Edits to a minibinder against a YgiT-type zinc finger protein

A glutamate at the start of a helix marked the binding site on the target, a YgiT-type zinc finger domain-containing protein from the Terrabacteria group. The sequence used may be a single domain of that protein. All structures were modeled, and the effects on binding are estimates that have not been tested by experiment.

Target sequence: MGIRFQTKETRMICVICKQAHLKEGMGTSLFERDGMTLIIKNVPKLICPNCGEEYTDEETTEQLLQIAEEAERTGVLTDIRRYTAA

Starting binder, 91 residues: ERVRFNFLGKLVELEGMDAAEFRDKDVTATLQRADSDDPDDVISATTRPRDWQGILNGPFSPSELDPTADYYLTIDGRRFLIADGKARLVN

Modelled complex:
């Protein structure tokens, strides 16, 4: 049985340990600046099952930065949120 | 404030760069595999460090990069060797 989906995605090997492919998981991202603290939970991450390194892809990082910049603009001092992709 | 480059989902610090110097300024960045000297292998993008930690996010598609390879990143006249999730200034 050789059903092969024609995806261009290649599972990424960990750039740190180079011994395992990254797996999807969830993590927490912290943003701190000038007295503001923003904690965003349930962020999609890729996680190395061998060494535990966490990766936040460019698309997710862009969403996190937009969230942090908006929170700062609106005067957030301390907040804990669940990640929601815009 | 430091500048960090998002390489394949891992943030690497670019020592010697100051994000305040790039306020309201686009910068051109290039990547090339360290094992190649072919000018056709250079990929280039224009980006701007974000206010948060000077992050250079998304200038390059992950599908254009090989996670098992080392890369030279050139930005703002500086050259960094990116290897093993770290960046080291080389000029």
């Amino acid at each position: 049985m050789g059903i092969r989906f024609q995806t261009k995605e290649t599972r990424m090997i960990c750039v740190i340990c180079k011994q395992a492919h990254l797996k999807e998981g969830m993590g927490t991202s912290l943003f701190e600046r000038d007295g503001m603290t923003l904690i965003i939970k349930n962020v999609p991450k890729l996680i190395c099952p061998n060494c535990g390194e966490e990766y936040t892809d460019e698309e997710t990082t862009e969403q996190l930065l937009q969230i942090a910049e908006e929170a700062e603009r609106t005067g957030v001092l301390t907040d804990i949120r669940r990640y929601t992709a815009a | 404030e430091r500048v960090r480059f998002n390489f394949l989902g891992k943030l690497v610090e670019l020592e010697g760069m100051d994000a305040a110097e790039f306020r309201d300024k686009d910068v051109t960045a290039t990547l090339q595999r360290a094992d190649s000297d072919d000018p056709d292998d250079v990929i280039s993008a224009t980006t701007r460090p974000r206010d948060w930690q000077g992050i250079l996010n998304g200038p390059f598609s992950p599908s254009e990069l090989d996670p098992t390879a080392d890369y030279y990143l050139t930005i703002d006249g500086r050259r960094f060797l990116i290897a093993d999730g770290k960046a080291r200034l080389v000029n």

The binder met the target mostly through loops. Binder Trp52 lay between a strand bearing target Phe31 and Arg33 and a helix bearing target Leu65 and Ala68. Binder Asn57 sat by target Glu58, at the start of that helix, while binder Gly9 and Lys10 ran alongside target Glu53 to Thr56. Each step was made on the best design up to that point, called the working design, and was compared with it.

Step 1. The edit was binder asparagine 57 to histidine. This loop asparagine had hydrogen-bonded to the backbone of target Glu58 and rested against Glu58 and Thr61. Predicted affinity declined from that of the working design, and the edit was dropped. Histidine touched target Glu58 and Glu62 without making the hydrogen bond, although binder Glu1 gained a salt bridge to target Arg33. The ring probably could not place a polar atom where the small amide had.

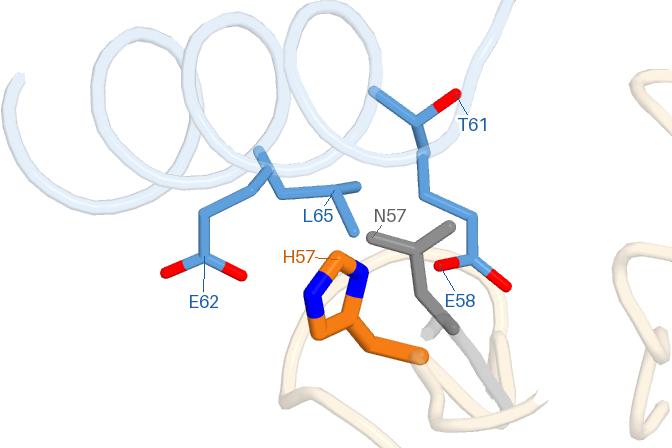
Binder asparagine 57 to histidine, with the old side chain in gray, the new one in orange, and target Glu58, Thr61, Glu62 and Leu65 in blue. Dashes in these pictures mark polar contacts in a single prediction; the text goes by what most predictions agree on, which may be fewer bonds.

Step 2. Binder aspartate 84, a loop residue salt-bridged to target Lys18, was changed to proline. This variant was predicted to bind more weakly than the working design and was set aside. Proline lay against target Val15 instead. Binder Asn6 gained a hydrogen bond to the target Thr56 backbone, while binder Leu8 lost target Met12 and binder Trp52 lost target Glu69. Removing the charge that paired with the lysine was a likely cost.

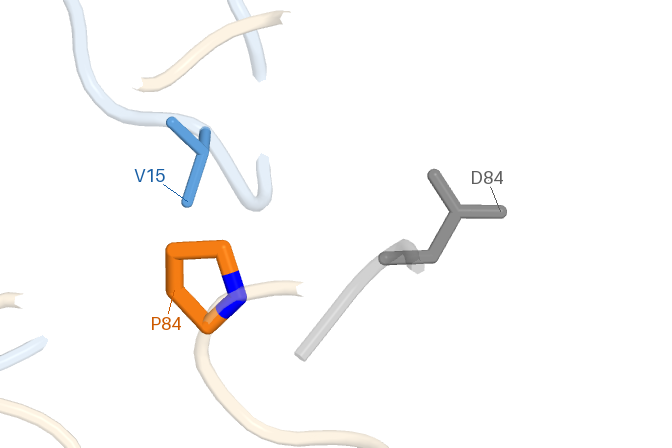
Binder aspartate 84 to proline near target Val15, with the old binder laid onto the new pose.

Step 3. Binder phenylalanine 60, in a loop and only grazing target Glu58, was changed to leucine. The computed direction of binding was upward, and the variant became the working design. The backbones of binder Leu60 and Ser61 now hydrogen-bonded to target Glu58. Binder Asn6 bonded to the target Thr56 backbone, and binder Trp52 lost touch with target Glu69. Since leucine's new contact came from its backbone, the smaller side chain may have helped by letting the loop settle around the glutamate.

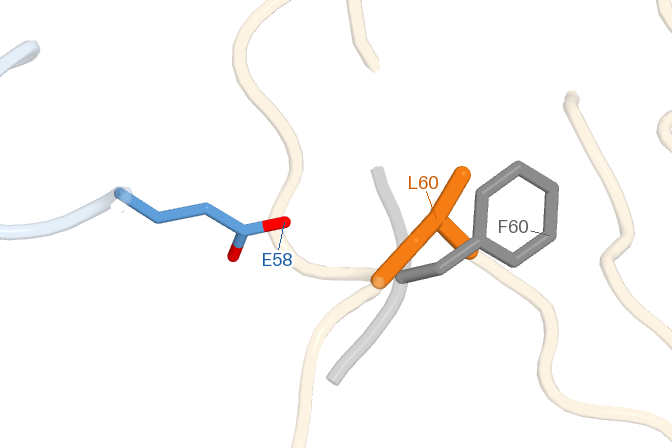
Binder phenylalanine 60 to leucine beside target Glu58.

Step 4. Two binder loop edits were combined, glycine 9 to asparagine and proline 59 to alanine. The glycine had made a backbone-to-backbone hydrogen bond with target Thr56, and the proline had scarcely reached target Glu58. The modeled interaction suffered severely, and neither edit was kept. The binder could not be placed reliably, so no new contacts could be read. A side chain at position 9 might have crowded the backbone pairing, but the two edits could not be separated.

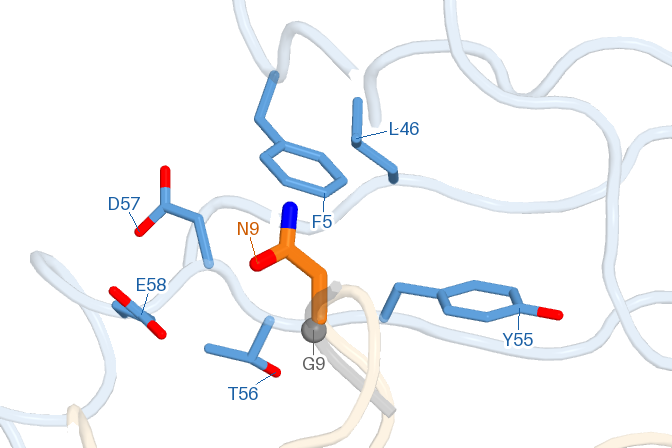
Binder glycine 9 to asparagine, with target residues including Tyr55, Thr56, Asp57 and Glu58.

Step 5. Binder proline 59, at the fringe of target Glu58, was changed to tyrosine. The affinity estimate fell below that of the working design, so proline stayed. The tyrosine backbone hydrogen-bonded to Glu58, but the backbone bond from binder Ser61 to that glutamate disappeared, as did the bond from binder Asn6 to target Thr56. Proline's rigidity may have held the loop in a shape that served its neighbors.

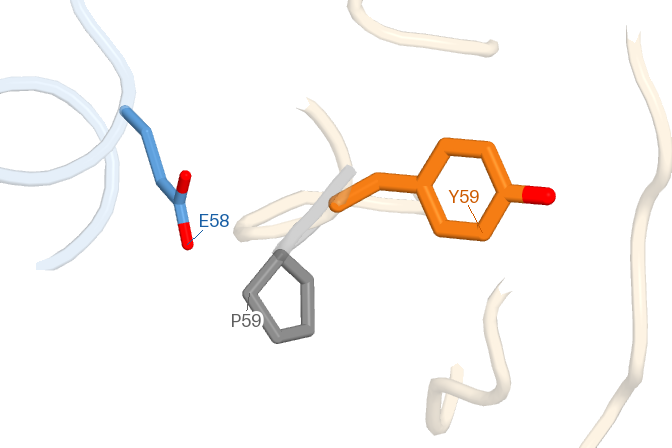
Binder proline 59 to tyrosine beside target Glu58.

Step 6. Binder glycine 58, in the same loop and in marginal contact with target Glu58, was changed to serine. Modeled binding was weaker, and the edit was discarded. Serine came no closer to the target. Binder Leu60 lost its bond to target Glu58, binder Asn6 its bond to target Thr56, and binder Trp52 its contact with target Leu65. Glycine permits backbone angles that other residues resist, and this loop may have depended on them.

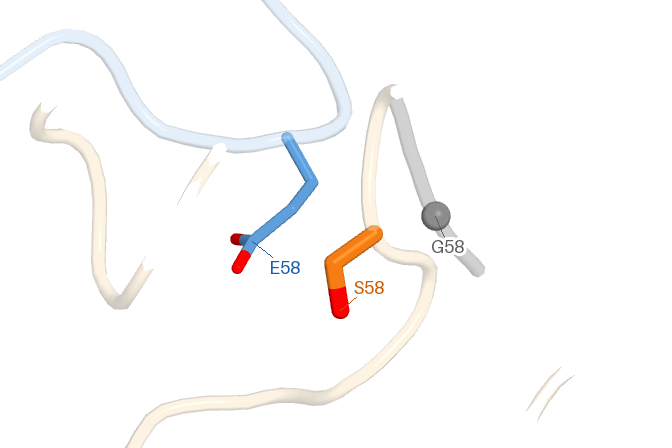
Binder glycine 58 to serine beside target Glu58.

Step 7. Binder serine 61 was changed to phenylalanine. This loop serine had lain against target Glu58 and hydrogen-bonded to it through both backbone and hydroxyl. Predicted binding moved sharply downward, and serine was retained. Phenylalanine hardly met the glutamate, binder Leu60 also lost its bond there, and binder Arg23 came near the like-charged target Arg33. A bulky ring with no hydroxyl was probably a poor partner for a carboxylate.

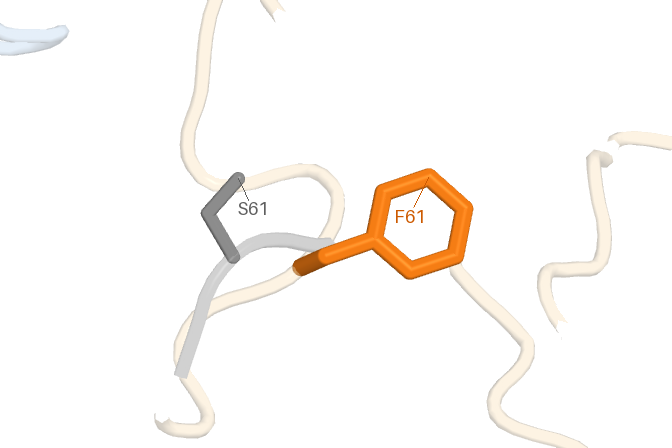
Binder serine 61 to phenylalanine, with the old binder laid onto the new pose and no target residue close enough to be drawn.

Step 8. Binder asparagine 6 to alanine was paired with leucine 60 to methionine. The asparagine, on the first strand, had hydrogen-bonded to target Thr61 and the Thr56 backbone, and the leucine backbone had bonded to target Glu58. The computed interaction suffered greatly, and both edits were rejected. No dependable binding arrangement emerged. Alanine could not have made the amide's hydrogen bonds, which offered one explanation, though methionine may also have disturbed its loop.

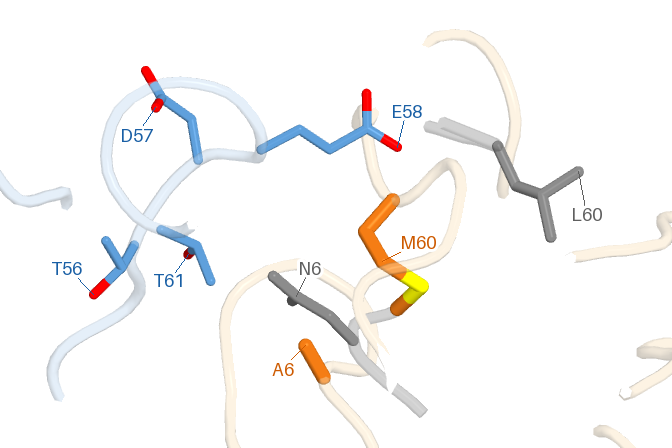
Binder asparagine 6 to alanine and leucine 60 to methionine, with target Thr56, Asp57, Glu58 and Thr61.

Step 9. The binder edits were leucine 11 to phenylalanine and arginine 50 to glycine. The leucine, on the second strand, had made no consistent target contact. The arginine, in a loop, had formed salt bridges with target Glu62 and Glu69 and leaned on Leu65. Predicted affinity improved, and both edits entered the working design. Phe11 reached target Thr61, while Gly50 only brushed target Arg33. Binder Lys10 gained target Val15 and binder Trp52 regained target Glu69, though Leu60 lost its bond to target Glu58. The added aromatic contact or a freer loop could have been responsible, as neither edit was tried alone. The arginine's salt bridges were dispensable in this combination.

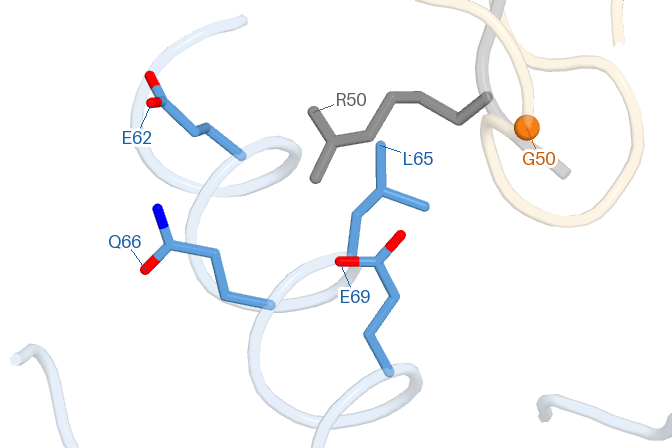
Binder arginine 50 to glycine, with target Glu62, Leu65, Gln66 and Glu69.

Step 10. Binder asparagine 57, still bonded to the target Glu58 backbone and touching Thr61, was changed to leucine. This variant was expected to bind far more weakly than the working design and was not kept. Leucine rested against target Thr61 and Glu62 but offered no hydrogen bond. Histidine had lost the same bond, suggesting that the position called for a precisely placed polar group, which similar bulk could not replace.

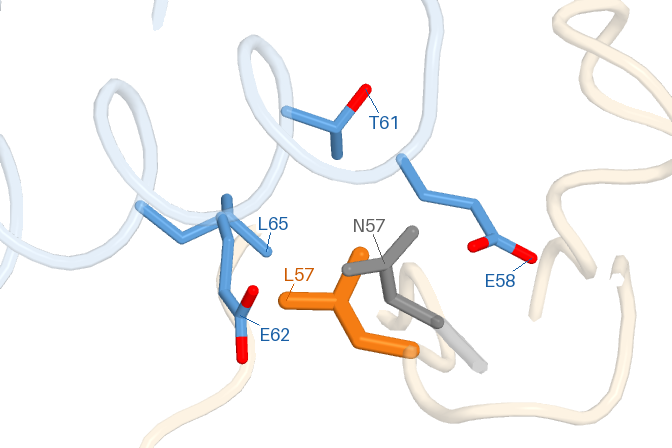
Binder asparagine 57 to leucine, with target Glu58, Thr61, Glu62 and Leu65.

Step 11. Binder aspartate 84, the salt-bridge partner of target Lys18, was changed to serine. The estimate of binding moved downward, and aspartate remained. Serine still reached the lysine, but through a neutral hydrogen bond. Together with the proline result, this pointed to the negative charge as the useful feature.

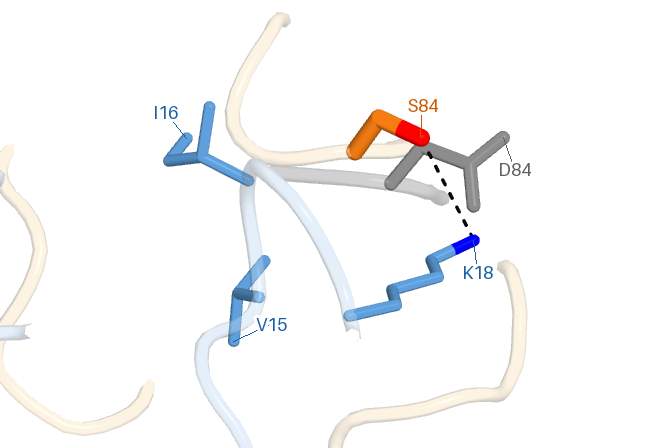
Binder aspartate 84 to serine, with target Val15, Ile16 and Lys18.

Step 12. Binder glycine 9 to asparagine was combined with aspartate 84 to glutamate. The glycine had paired with the target Thr56 backbone, and the aspartate with target Lys18. The predicted interaction deteriorated greatly, and both edits were dropped. The model gave no trustworthy placement of the binder. Glutamate preserved the charge, and both variants carrying Asn9 had lost a defined pose, so suspicion fell on position 9, although that edit was never isolated.

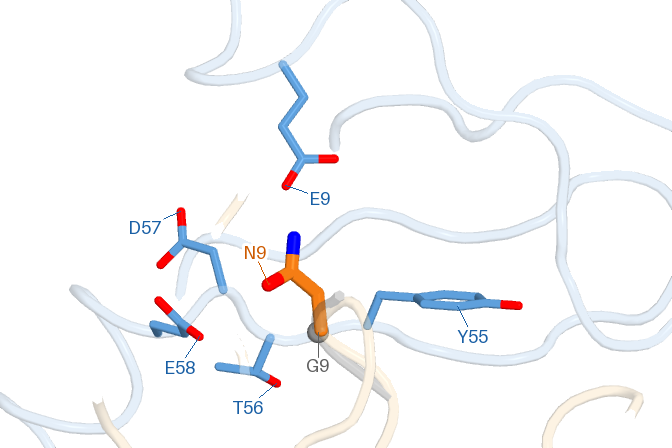
Binder glycine 9 to asparagine, with target Glu9, Tyr55, Thr56, Asp57 and Glu58.

Step 13. The binder loop edits were leucine 8 to tyrosine and tryptophan 52 to phenylalanine. The leucine had touched target Met12, and the tryptophan had spanned target Phe31, Arg33, Met36, Leu65, Ala68, Glu69 and Glu72. Computed affinity declined, and the working design stood. Tyr8 kept the methionine contact, and Phe52 kept all the tryptophan's partners except target Leu65. Binder Leu65 replaced binder Pro67 against target Met12. The smaller ring may have filled the space between strand and helix less well, but tyrosine could also have contributed.

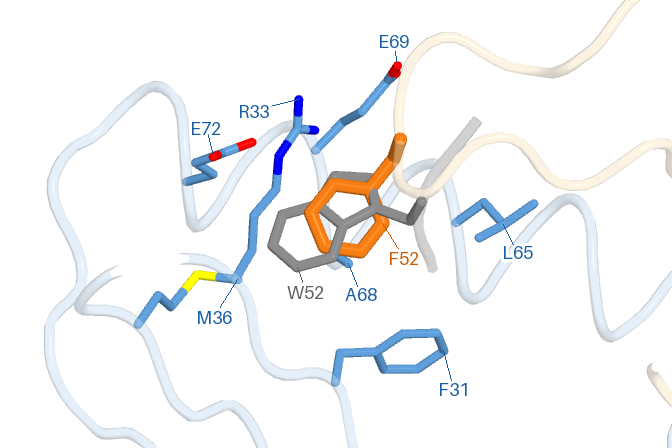
Binder tryptophan 52 to phenylalanine, with target residues including Phe31, Arg33, Met36, Leu65 and Ala68.

Step 14. Binder glutamine 53 to serine was paired with leucine 60 to phenylalanine. The loop glutamine had hydrogen-bonded to the target Leu30 backbone and lain against Phe31, while the leucine by now only skimmed target Glu58. Binding was modeled as weaker, and neither edit was adopted. Ser53 touched target Leu65 in place of the strand, and Phe60 remained peripheral. Binder Trp52 gained hydrogen bonds to target Arg33 and Glu72, and binder Lys10 lost target Val15. Serine was perhaps too short to reach Leu30, but the step also reversed the favorable edit of step 3.

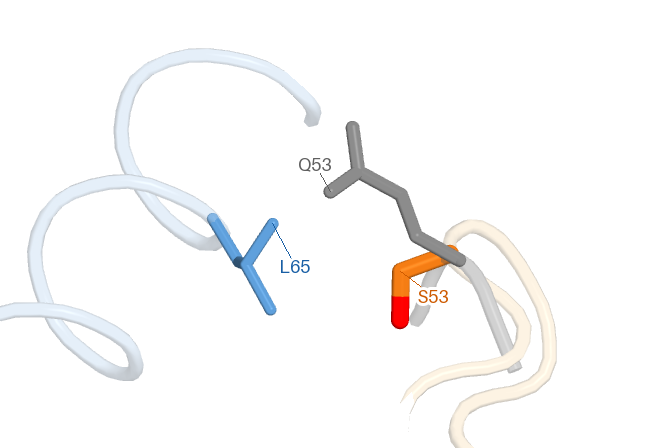
Binder glutamine 53 to serine near target Leu65, with the old binder laid onto the new pose.

Step 15. Binder lysine 10 was changed to leucine. From the second strand, it had stretched across target Val15, Ile16 and Tyr55 and formed a salt bridge with Glu53. Predicted binding turned steeply downward, so lysine was kept. Leucine touched the same residues without the salt bridge, and binder Trp52 lost target Glu69. Lysine probably suited this patch because its hydrocarbon stem met the nonpolar residues while its tip paired with the acid.

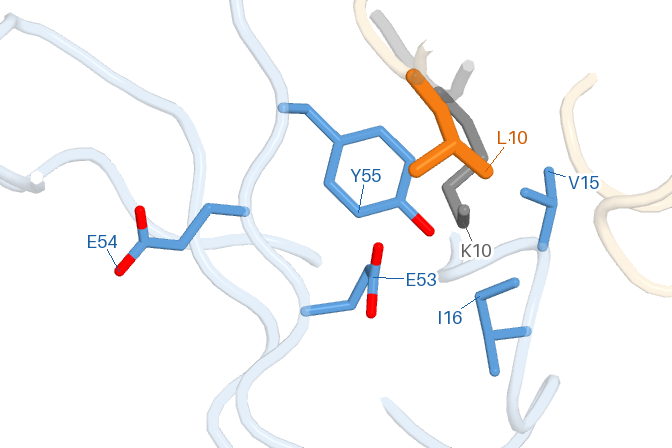
Binder lysine 10 to leucine, with target Val15, Ile16, Glu53, Glu54 and Tyr55.

Step 16. Binder glutamine 53, bonded to the target Leu30 backbone and resting on Phe31, was changed to asparagine. The modeled interaction benefited, and the edit was carried forward. Asparagine preserved both contacts, and binder Arg23 came to lie against target Arg33. The shorter amide may have made the same bond with less loss of flexibility, but the contacts alone did not explain the gain.

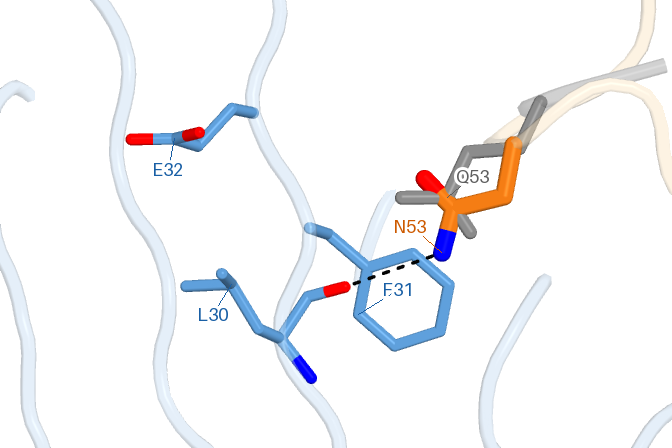
Binder glutamine 53 to asparagine, with target Leu30, Phe31 and Glu32.

The design from step 16 was the best overall, carrying Phe11, Gly50, Asn53 and Leu60. It was predicted to bind far better than the starting binder, with a confidently modeled interface. In that model the Gly50 backbone hydrogen-bonded to target Arg33, and binder Arg23, though close to that like charge, formed salt bridges with target Asp34 and Glu72.

Final binder: ERVRFNFLGKFVELEGMDAAEFRDKDVTATLQRADSDDPDDVISATTRPGDWNGILNGPLSPSELDPTADYYLTIDGRRFLIADGKARLVN

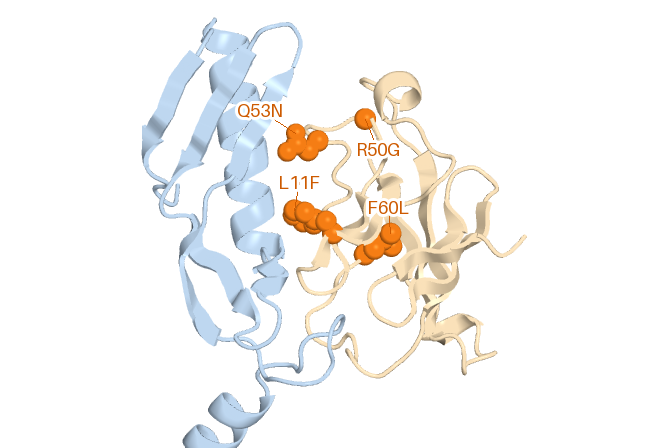
The whole final complex, with the target in pale blue, the binder in pale orange and the side chains that differ from the start as orange spheres.

Against this target, the predictions favored small polar side chains around Glu58, namely asparagine at binder position 57 and serine at 61. They favored supporting that loop with Gly58, Pro59 and leucine rather than phenylalanine at 60. They also favored opposite charges, with binder Lys10 facing target Glu53 and binder Asp84 facing target Lys18, and a short amide at binder position 53 for the target Leu30 backbone. Less certainly, because the evidence came from paired edits, they favored binder Asn6 and Gly9 beside target Thr56, Trp52 between target strand and helix, and Phe11 together with Gly50. The edits to avoid were those that put nonpolar side chains at binder positions 10, 57 or 61, removed the charge at 84, or replaced the glycine and proline in the loop facing target Glu58.